# A nanobody against a DUF924 domain-containing protein

A histidine just past a proline, where a loop turns into a helix, is the landmark of this site on the DUF924 domain-containing protein from Saccharospirillaceae. Every structure here is a model, and whether a mutation helps or hurts binding is computed, with no experiment to confirm it.

Target sequence: MTPWQSILDFWFGDQEPPEPAFRKRWFRGGAEVDQQISERFGELHQRAVDGELDAWLSHPHGRLALILLIDQFSRNLYRGQAEAFAWDHRAQQWTLEALDGEHYPALAASGRMFCLMPLMHAEDLALHDRLADAIEQLCTDFPEQQDFLDGLRTSAIEHRDIIVRFGRYPHRNAAVGRTNTDEEVAYLAGDAARFGQ

Starting nanobody: QVQLQESGGGLVQPGGSLRLSCAASGSTIKAFSTGWYRQDPGKGRELVALIYNSGSTIYAGSVKGRFTISRDNAKNTVYLEMSSLKPEDTAVYYCNALLQRGSYKFEEFWGQGTQVTVSS

A model of the two together, with the target as the first chain:
């Protein structure tokens, strides 16, 4: 068993598309999923943060698992805290390396989606443009999964619109100690998207 | 059950060459990747080279340009051609195969290892 198999088992199971229970976990996880991630992967996450798992980057699925640990599981472990975002730049770099090389094409559709998520989470319009291009190619490459991928495309547009408007995610300001602008105050007083944060 | 058998290790002078072989036996299945790791005493195994099912290859930076991985599908064997060997290449070399059992399910196999010693 590869050292990252437990992460793939937890997040995807063994088939593509993953069973519905896995997709429910991704979008509707809540405190129960946060607790499961903390109990099963909290120590492994700390090792990833410390750079001890960087050897995993030599395999496409090891890279995917490391991206999940840093991009996705940081958000489960540190919900509402600055640490949820503290290592995003590393995951963004790992995603760009996968896109520029052979690791991204080796992944199945759901794996590609999570490999791309660091770009969606970036407070950087150029990375959102890279994401939009990658999502269009993903939709072309997997036409049989269009219902699933249409949801991803819609979400990417919504996220990009926020970055176009504010240059950043206003919902993160409190957690990271940033002062809201007046426009952000008005936005947050309405039905602002918080993306599970 | 897949078994991996390495051969070709030994003692060689600096600047010399060796060819390692990894022969697979047992159930024939398409490996996602096959390759070589090496280990110094008291340390973890480090990647040396991999060849993917596609034929694409990757190398550790420390061996790039000196080592070449290749595959002979008819013999179910992966080779590591090592040239310009240095004392720091001294290690036990392990064959590794990663077999895909599902879209996200992998099974890993290791050989027993073969010693490479580069010494004047």
């Amino acid at each position: 068993m590869t050292p990252w198999q437990s992460i793939l088992d937890f997040w995807f199971g063994d088939q593509e598309p993953p069973e519905p229970a896995f997709r429910k976990r991704w979008f509707r996880g809540g405190a129960e999923v946060d607790q499961q991630i903390s109990e099963r992967f909290g120590e492994l996450h700390q090792r990833a943060v410390d750079g001890e798992l960087d050897a995993w980057l030599s395999h496409p699925h090891g890279r995917l698992a490391l991206i999940l640990l840093i991009d996705q599981f940081s958000r489960n472990l540190y919900r509402g805290q600055a640490e949820a975002f503290a290592w995003d730049h590393r995951a963004q770099q790992w995603t760009l390396e996968a896109l520029d090389g052979e690791h991204y094409p080796a992944l199945a559709a759901s794996g590609r989606m999570f490999c791309l998520m660091p770009l969606m989470h970036a407070e950087d319009l150029a990375l959102h443009d890279r994401l939009a291009d990658a999502i269009e190619q993903l939709c072309t490459d997997f036409p049989e999964q269009q219902d699933f991928l249409d949801g991803l495309r819609t979400s990417a547009i919504e996220h990009r619109d926020i970055i176009v408007r504010f240059g950043r995610y206003p919902h993160r300001n409190a957690a990271v100690g940033r002062t809201n602008t007046d426009e952000e105050v008005a936005y947050l007083a309405g039905d602002a998207a918080r993306f599970g944060q | 059950q897949v078994q991996l058998q390495e051969s070709g290790g030994g003692l060689v002078q600096p600047g010399g060459s060796l060819r390692l072989s990894c022969a697979a036996s047992g159930s024939t299945i398409k490996a996602f990747s096959t390759g070589w790791y090496r280990q110094d005493p008291g340390k973890g195994r480090e990647l040396v080279a991999l060849i993917y099912n596609s034929g694409s290859t990757i190398y550790a930076g420390s061996v790039k340009g000196r080592f070449t991985i290749s595959r002979d599908n008819a013999k179910n064997t992966v080779y590591l051609e090592m040239s310009s060997l240095k004392p720091e290449d001294t290690a036990v070399y392990y064959c590794n195969a990663l077999l895909q059992r599902g879209s996200y399910k992998f099974e890993e196999f290791w050989g027993q290892g073969t010693q490479v010693t580069v010494s004047s």

Residues are numbered sequentially along each chain, without an antibody numbering scheme. The landmark is the target's H61. At the start, the binder's CDR2 lies against target S58, P60 and E102, while CDR3 runs along the target's N-terminal helix and the loop from D14 to E16. Each step mutates the parent sequence, meaning the best design so far, and is compared with it. All mutations are in the binder.

## CDR2 and CDR3 on either side of the histidine

Step 1 combines L50->Y and F106->T, and predicted affinity falls sharply. In the parent, L50 only grazes target S58 and H59, while F106 rests on target L8 and H61 and hydrogen-bonds through its backbone to Q5. The variant cannot be placed with confidence. Threonine may be too small to replace the ring, though the tyrosine could also be responsible. Neither mutation is kept.

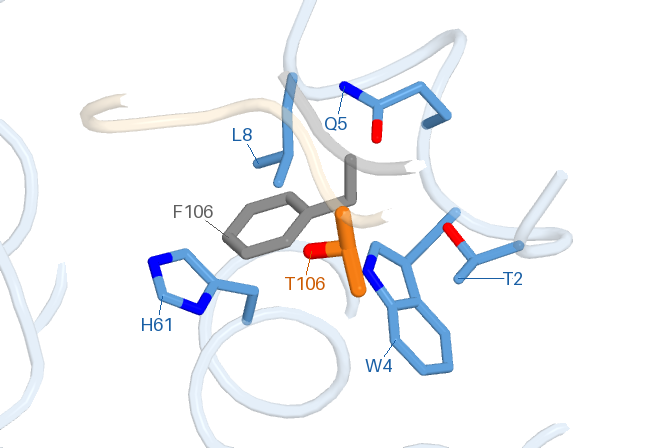
F106->T near target T2, W4, Q5, L8 and H61, with the old side chain gray, the new one orange and the target's residues blue. These views use one predicted model apiece and draw its polar contacts as dashes; a bond that most other predictions lack is treated as absent in the text.

With Y52->L alone in step 2, predicted affinity rises greatly. The CDR2 tyrosine hydrogen-bonds to the backbone of target S58 and leans on P60, whereas the leucine merely brushes A106. The binder's I58 now reaches target P60, E102 and H103, although its F32 leaves P60 and its F106 leaves L8. A smaller side chain plausibly lets CDR2 settle better, even at the cost of a hydrogen bond. This becomes the parent sequence.

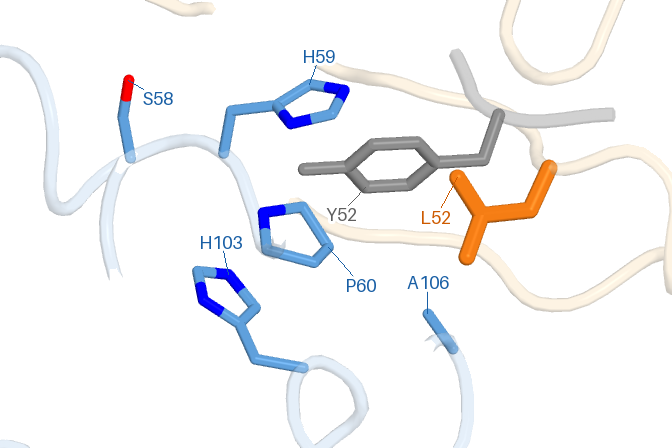
Y52->L beside target S58, H59, P60, H103 and A106.

## The CDR3 tip and the CDR1 edge

Step 3 makes Y104->H and K105->W, for a large fall in predicted affinity. The binder's Y104 lies against target F12, Q15 and G111, with hydrogen bonds to E16 and the G111 backbone, and another from its own backbone to Q5. K105 forms a salt bridge with target D9. The variant docks differently, with H104 bonding to target Q72 and W105 against W26 and F27. These neighbors together seem to fix the original orientation, and the parent keeps both.

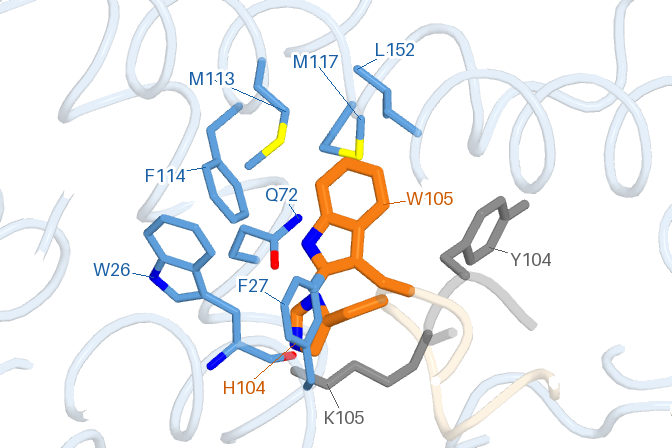
Y104->H and K105->W near target W26, F27 and Q72, with the parent superimposed on the variant's pose.

F32->L and Y104->F come in step 4, and predicted affinity drops steeply. The parent's F32, in CDR1, touches target H59 and H61. Phenylalanine at 104 retains the ring but lacks the hydroxyl available for bonding to target E16 and G111. That loss is a likely cause, but no reliable pose emerges and the two effects cannot be separated. The pair is discarded.

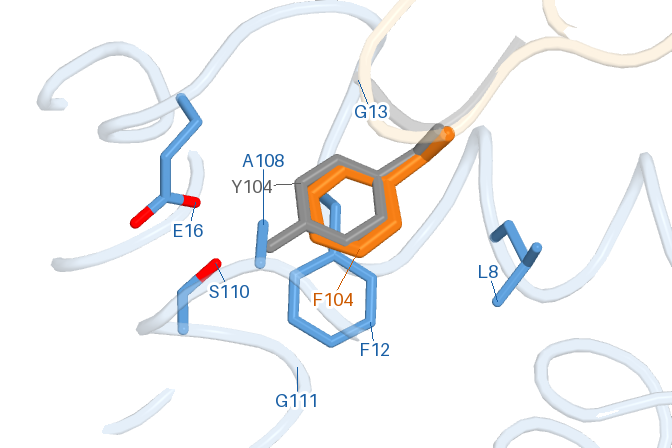
Y104->F among target L8, F12, E16 and G111.

## Around the target's S58 and H59

In step 5, S33->G and L50->M lower predicted affinity by a wide margin. The binder's S33 has a faint contact with target H59 that glycine lacks. Methionine at 50 sits on H59 just as leucine does, and the binder's I58 loses target E102. These small shifts hardly explain so large a fall; added flexibility from both new residues may contribute. The parent stands.

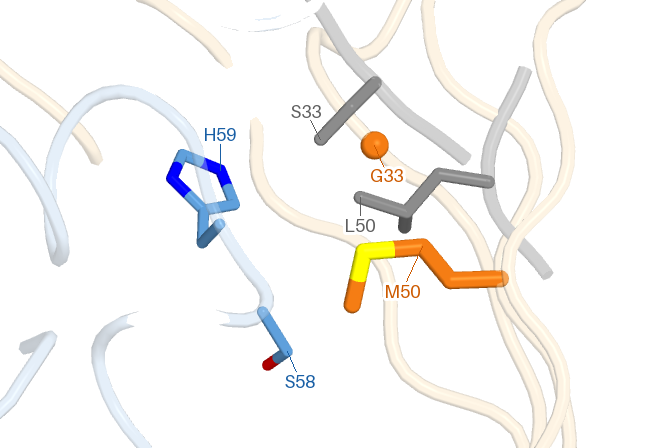
L50->M and S33->G next to target S58 and H59.

Step 6 pairs I58->Y with Q100->K, and predicted affinity rises. Binder position 58 trades target P60, E102 and H103 for target S58. Q100 in CDR3 has no lasting contact, while the lysine just reaches target H61 and A106. The binder's F32 and L52 gain target P60, and L50 gains S58. In exchange, L47 leaves target S58, L98 leaves H59, and S103 loses its bond to the E16 backbone. The benefit may lie in this repacking, with neither mutation credited alone. Both are carried forward.

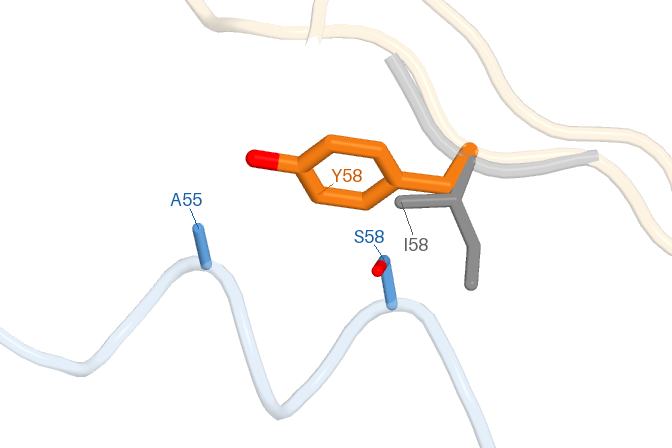
I58->Y near target A55 and S58, with the parent superimposed on the variant's pose.

## CDR3 along the N-terminal helix and loop

After S103->T and F106->Y in step 7, predicted affinity is essentially unchanged. The binder's S103 has a backbone-to-backbone hydrogen bond with target D14 and touches Q15 and E16; threonine keeps only E16. Y106 preserves the phenylalanine's contacts with target W4, Q5, H59 and H61 and adds a hydrogen bond to H61. Elsewhere, the binder's F32 lets go of target H59, P60 and H61, while its E108 bonds to the T2 backbone. Gains and losses appear to cancel, and the parent is retained.

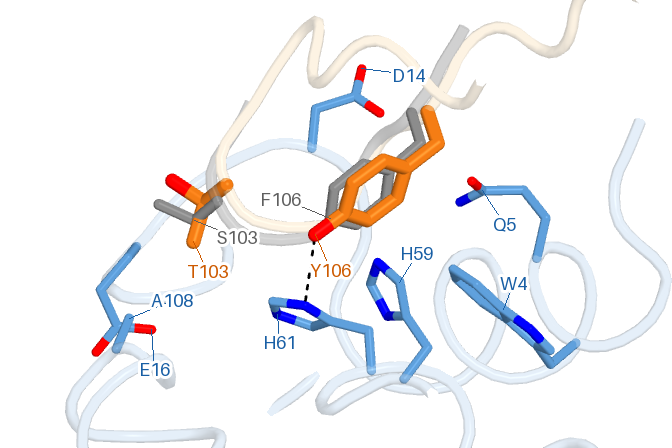
F106->Y and S103->T beside target W4, Q5, D14, E16, H59 and H61.

Step 8 joins Y58->R to S103->T, and predicted affinity falls. Arginine lies on target S58 as the tyrosine does. T103 touches target Q15 and E16 but again lacks the bond to D14, and the binder's F32 again disengages. Either a flexible arginine suits this spot less than a ring, or the threonine has a cost that Y106 offsets in step 7. Neither mutation is adopted.

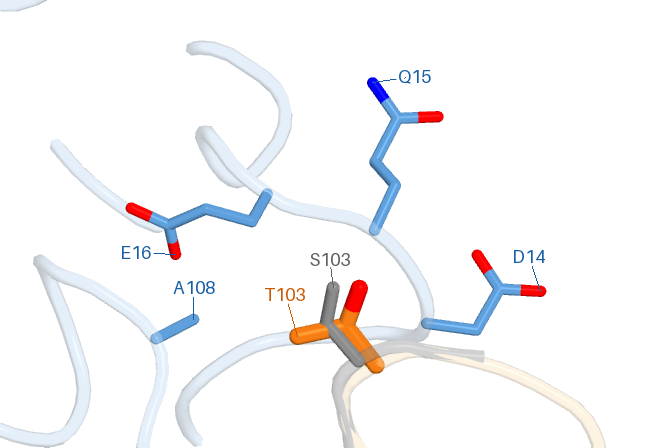
S103->T against target D14, Q15, E16 and A108.

The sole mutation in step 9 is L98->F, which brings predicted affinity far down. The CDR3 leucine rests on target T2 and W4, and phenylalanine adds H59. However, the binder's F32 loses target P60, L50 loses S58, and S54 loses a hydrogen bond to E102. The bulkier ring may wedge the neighboring loops away from the target. Leucine stays.

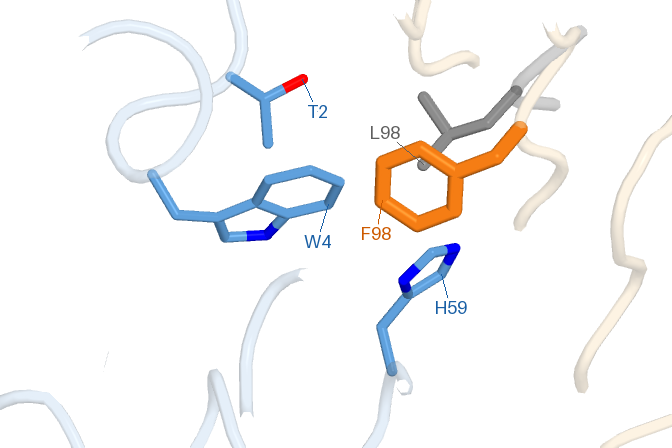
L98->F among target T2, W4 and H59.

## Aromatic and aliphatic contacts across the site

Step 10 introduces L52->F and Y104->L; predicted affinity falls heavily. The parent's L52 now sits on target P60, and phenylalanine restores much of the bulk removed in step 2. Leucine at 104 has neither a ring to lay against target F12 nor a hydroxyl to offer E16. Both are plausible liabilities, but the model finds no dependable pose. The parent is unchanged.

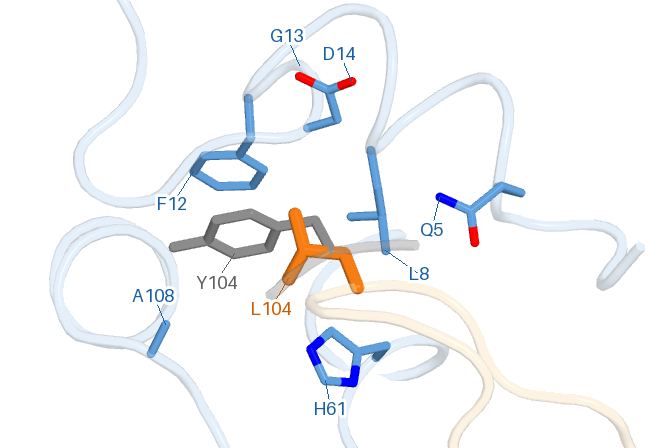
Y104->L near target Q5, L8, F12 and D14.

For F32->E and F106->A, in step 11, the fall in predicted affinity is large. The binder's F32 covers target H59, P60 and H61, while glutamate reaches only H59. Alanine at 106 keeps the backbone bond to target Q5 but gives up W4, H59 and H61. Since F32 disengages in step 7 with no net loss, the missing ring at 106 is the stronger suspect. Both are set aside.

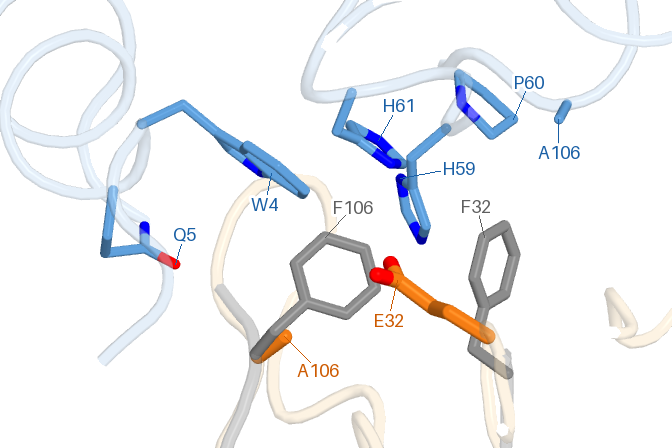
F32->E and F106->A around target W4, Q5, H59, P60 and H61.

Step 12 tests L50->S with F106->N, and predicted affinity plunges. The binder's L50 contacts target S58 and H59, and F106 spans target W4, H59 and H61. Small polar side chains probably cannot cover these surfaces as well, though the variant gives no trustworthy pose to check. The parent keeps both hydrophobic residues.

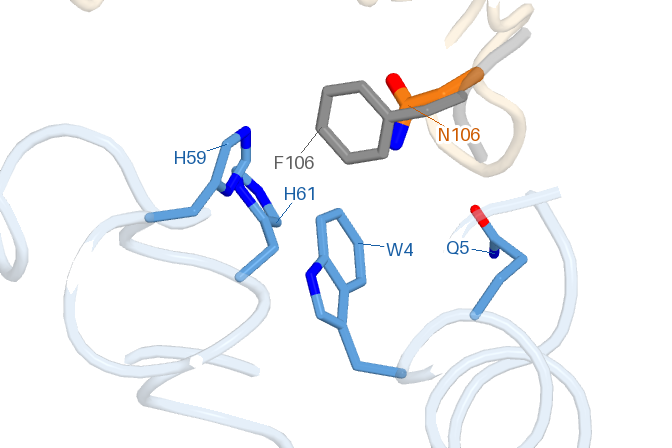
F106->N near target W4, Q5, H59 and H61, with the variant superimposed on the parent's pose.

## CDR1 and the charged and polar positions

T28->D and A31->R make up step 13, where predicted affinity rises. Neither CDR1 position holds a contact with the target, before or after. Elsewhere, the binder's L52 gains target H59, the S103 backbone bonds to H61, and E108 bonds to the T2 backbone, while F32 leaves H59, P60 and H61. The contacts offer no direct explanation, so an effect through loop shape or charge is conjecture. Both mutations enter the parent sequence.

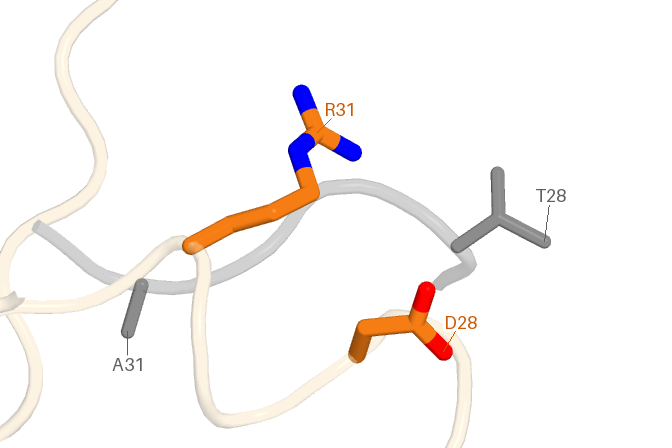
T28->D and A31->R, with the parent superimposed on the variant's pose and no target residue near enough to draw.

Step 14 brings Y58->S and K105->E, and predicted affinity falls a long way. Serine removes the binder ring that lies on target S58. The binder's K105 pairs with target D9 and touches D14, so glutamate would put a negative charge beside acidic residues. Repulsion is a reasonable inference, but the pose is uncertain and the serine may share the blame. Neither is retained.

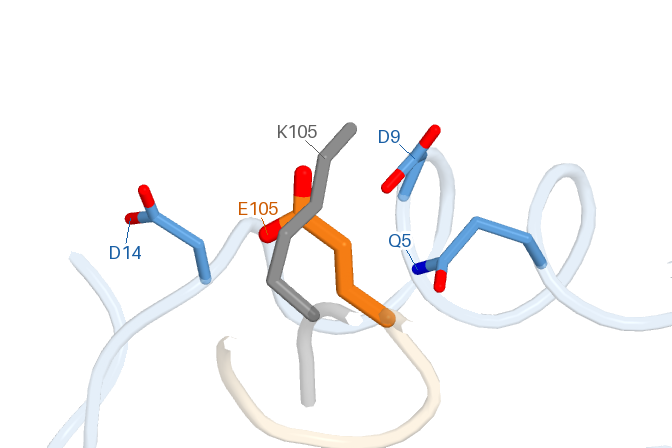
K105->E near target Q5, D9 and D14, with the variant superimposed on the parent's pose.

Under L52->N and L98->K in step 15, predicted affinity sinks markedly. The binder's L52 rests on target H59 and P60, and L98 on target T2 and W4. An amide and a charged amine would probably be costly to bury against these surfaces, although no convincing complex is modelled. Both leucines remain.

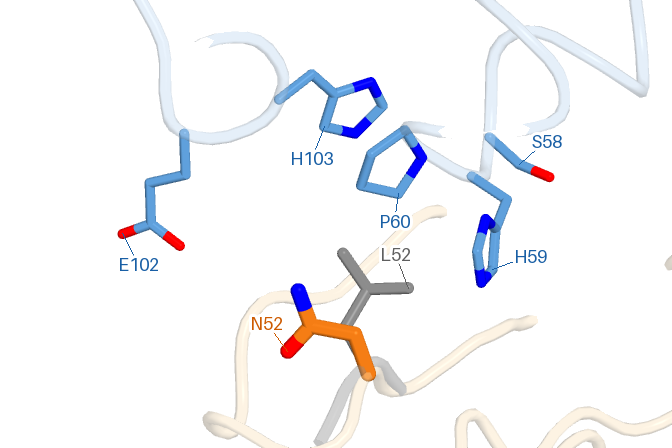
L52->N near target S58, H59, P60 and E102, with the variant superimposed on the parent's pose.

## CDR3 and its neighbors near the histidine

Step 16 changes only K100->V, yet predicted affinity falls drastically and the pose becomes unreliable. The binder's lysine only skims target H61 and A106, so contacts do not account for this. Earlier designs dock with glutamine here, suggesting that a long polar side chain suits the position, while beta-branched valine may distort CDR3. Lysine is kept.

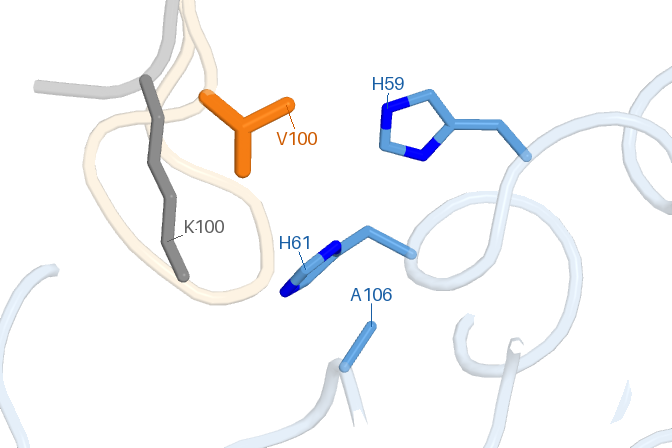
K100->V near target H59, H61 and A106, with the variant superimposed on the parent's pose.

In step 17, L50->Y and Y104->L send predicted affinity well down. Tyrosine at 50 only brushes target S58 and H59, where leucine sits firmly on S58. L104 retains target F12 and the backbone bond to Q5, but loses Q15 and the hydrogen bonds to E16 and G111. That missing polar network probably matters, though its share is not isolated. The parent stands.

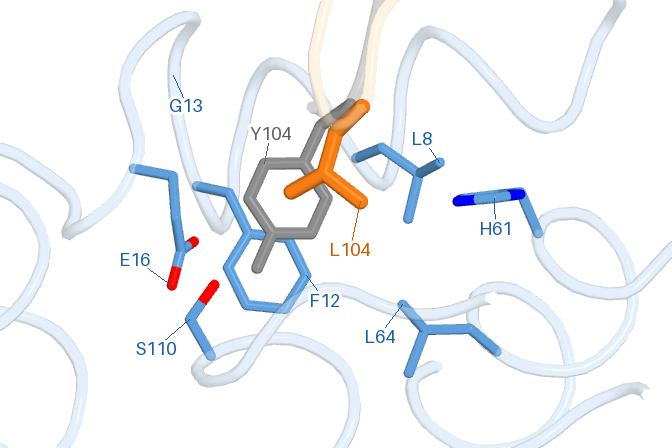
Y104->L among target L8, F12, E16 and S110.

## What the target asks of a binder

The best design is that of step 13, carrying T28->D, A31->R, Y52->L, I58->Y and Q100->K. Its interface is modelled with confidence, and its predicted affinity is far above that of the starting nanobody.

Final nanobody: QVQLQESGGGLVQPGGSLRLSCAASGSDIKRFSTGWYRQDPGKGRELVALILNSGSTYYAGSVKGRFTISRDNAKNTVYLEMSSLKPEDTAVYYCNALLKRGSYKFEEFWGQGTQVTVSS

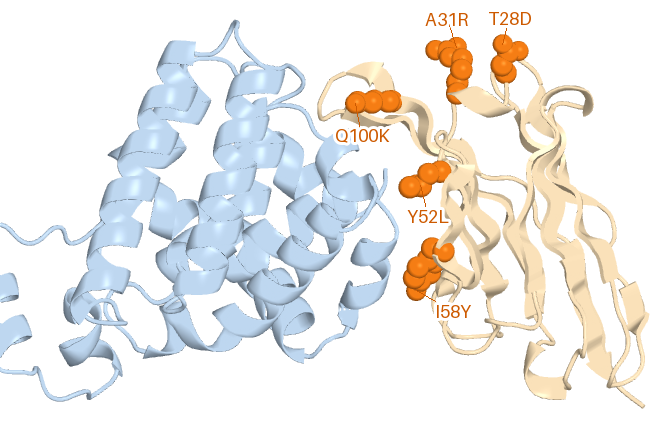
The whole final complex, with the target pale blue, the binder pale orange and the side chains that differ from the start as orange spheres.

In CDR3, the predictions favor tyrosine at 104 for target F12, E16 and G111, a positive charge at 105 for target D9, and an aromatic ring at 106 for target W4, H59 and H61. Evidence for all three comes from paired mutations. Single mutations support leucine over phenylalanine at 98 and lysine over valine at 100. At the edge, the binder's E108 bonds to the backbone of target M1 and T2.

In CDR2, the models prefer leucine at 50 and 52 and tyrosine at 58, covering target S58 to P60, with the binder's S54 and S56 hydrogen-bonding to target E102. CDR1 appears to need no direct contact, and D28 with R31 is favored as a pair.

The predictions argue against rings at binder positions 50, 52 and 98, small side chains at 106, an acid at 105 and any tested replacement of Y104. An added contact does not guarantee higher predicted affinity here, because a side chain must also let its neighbors stay seated.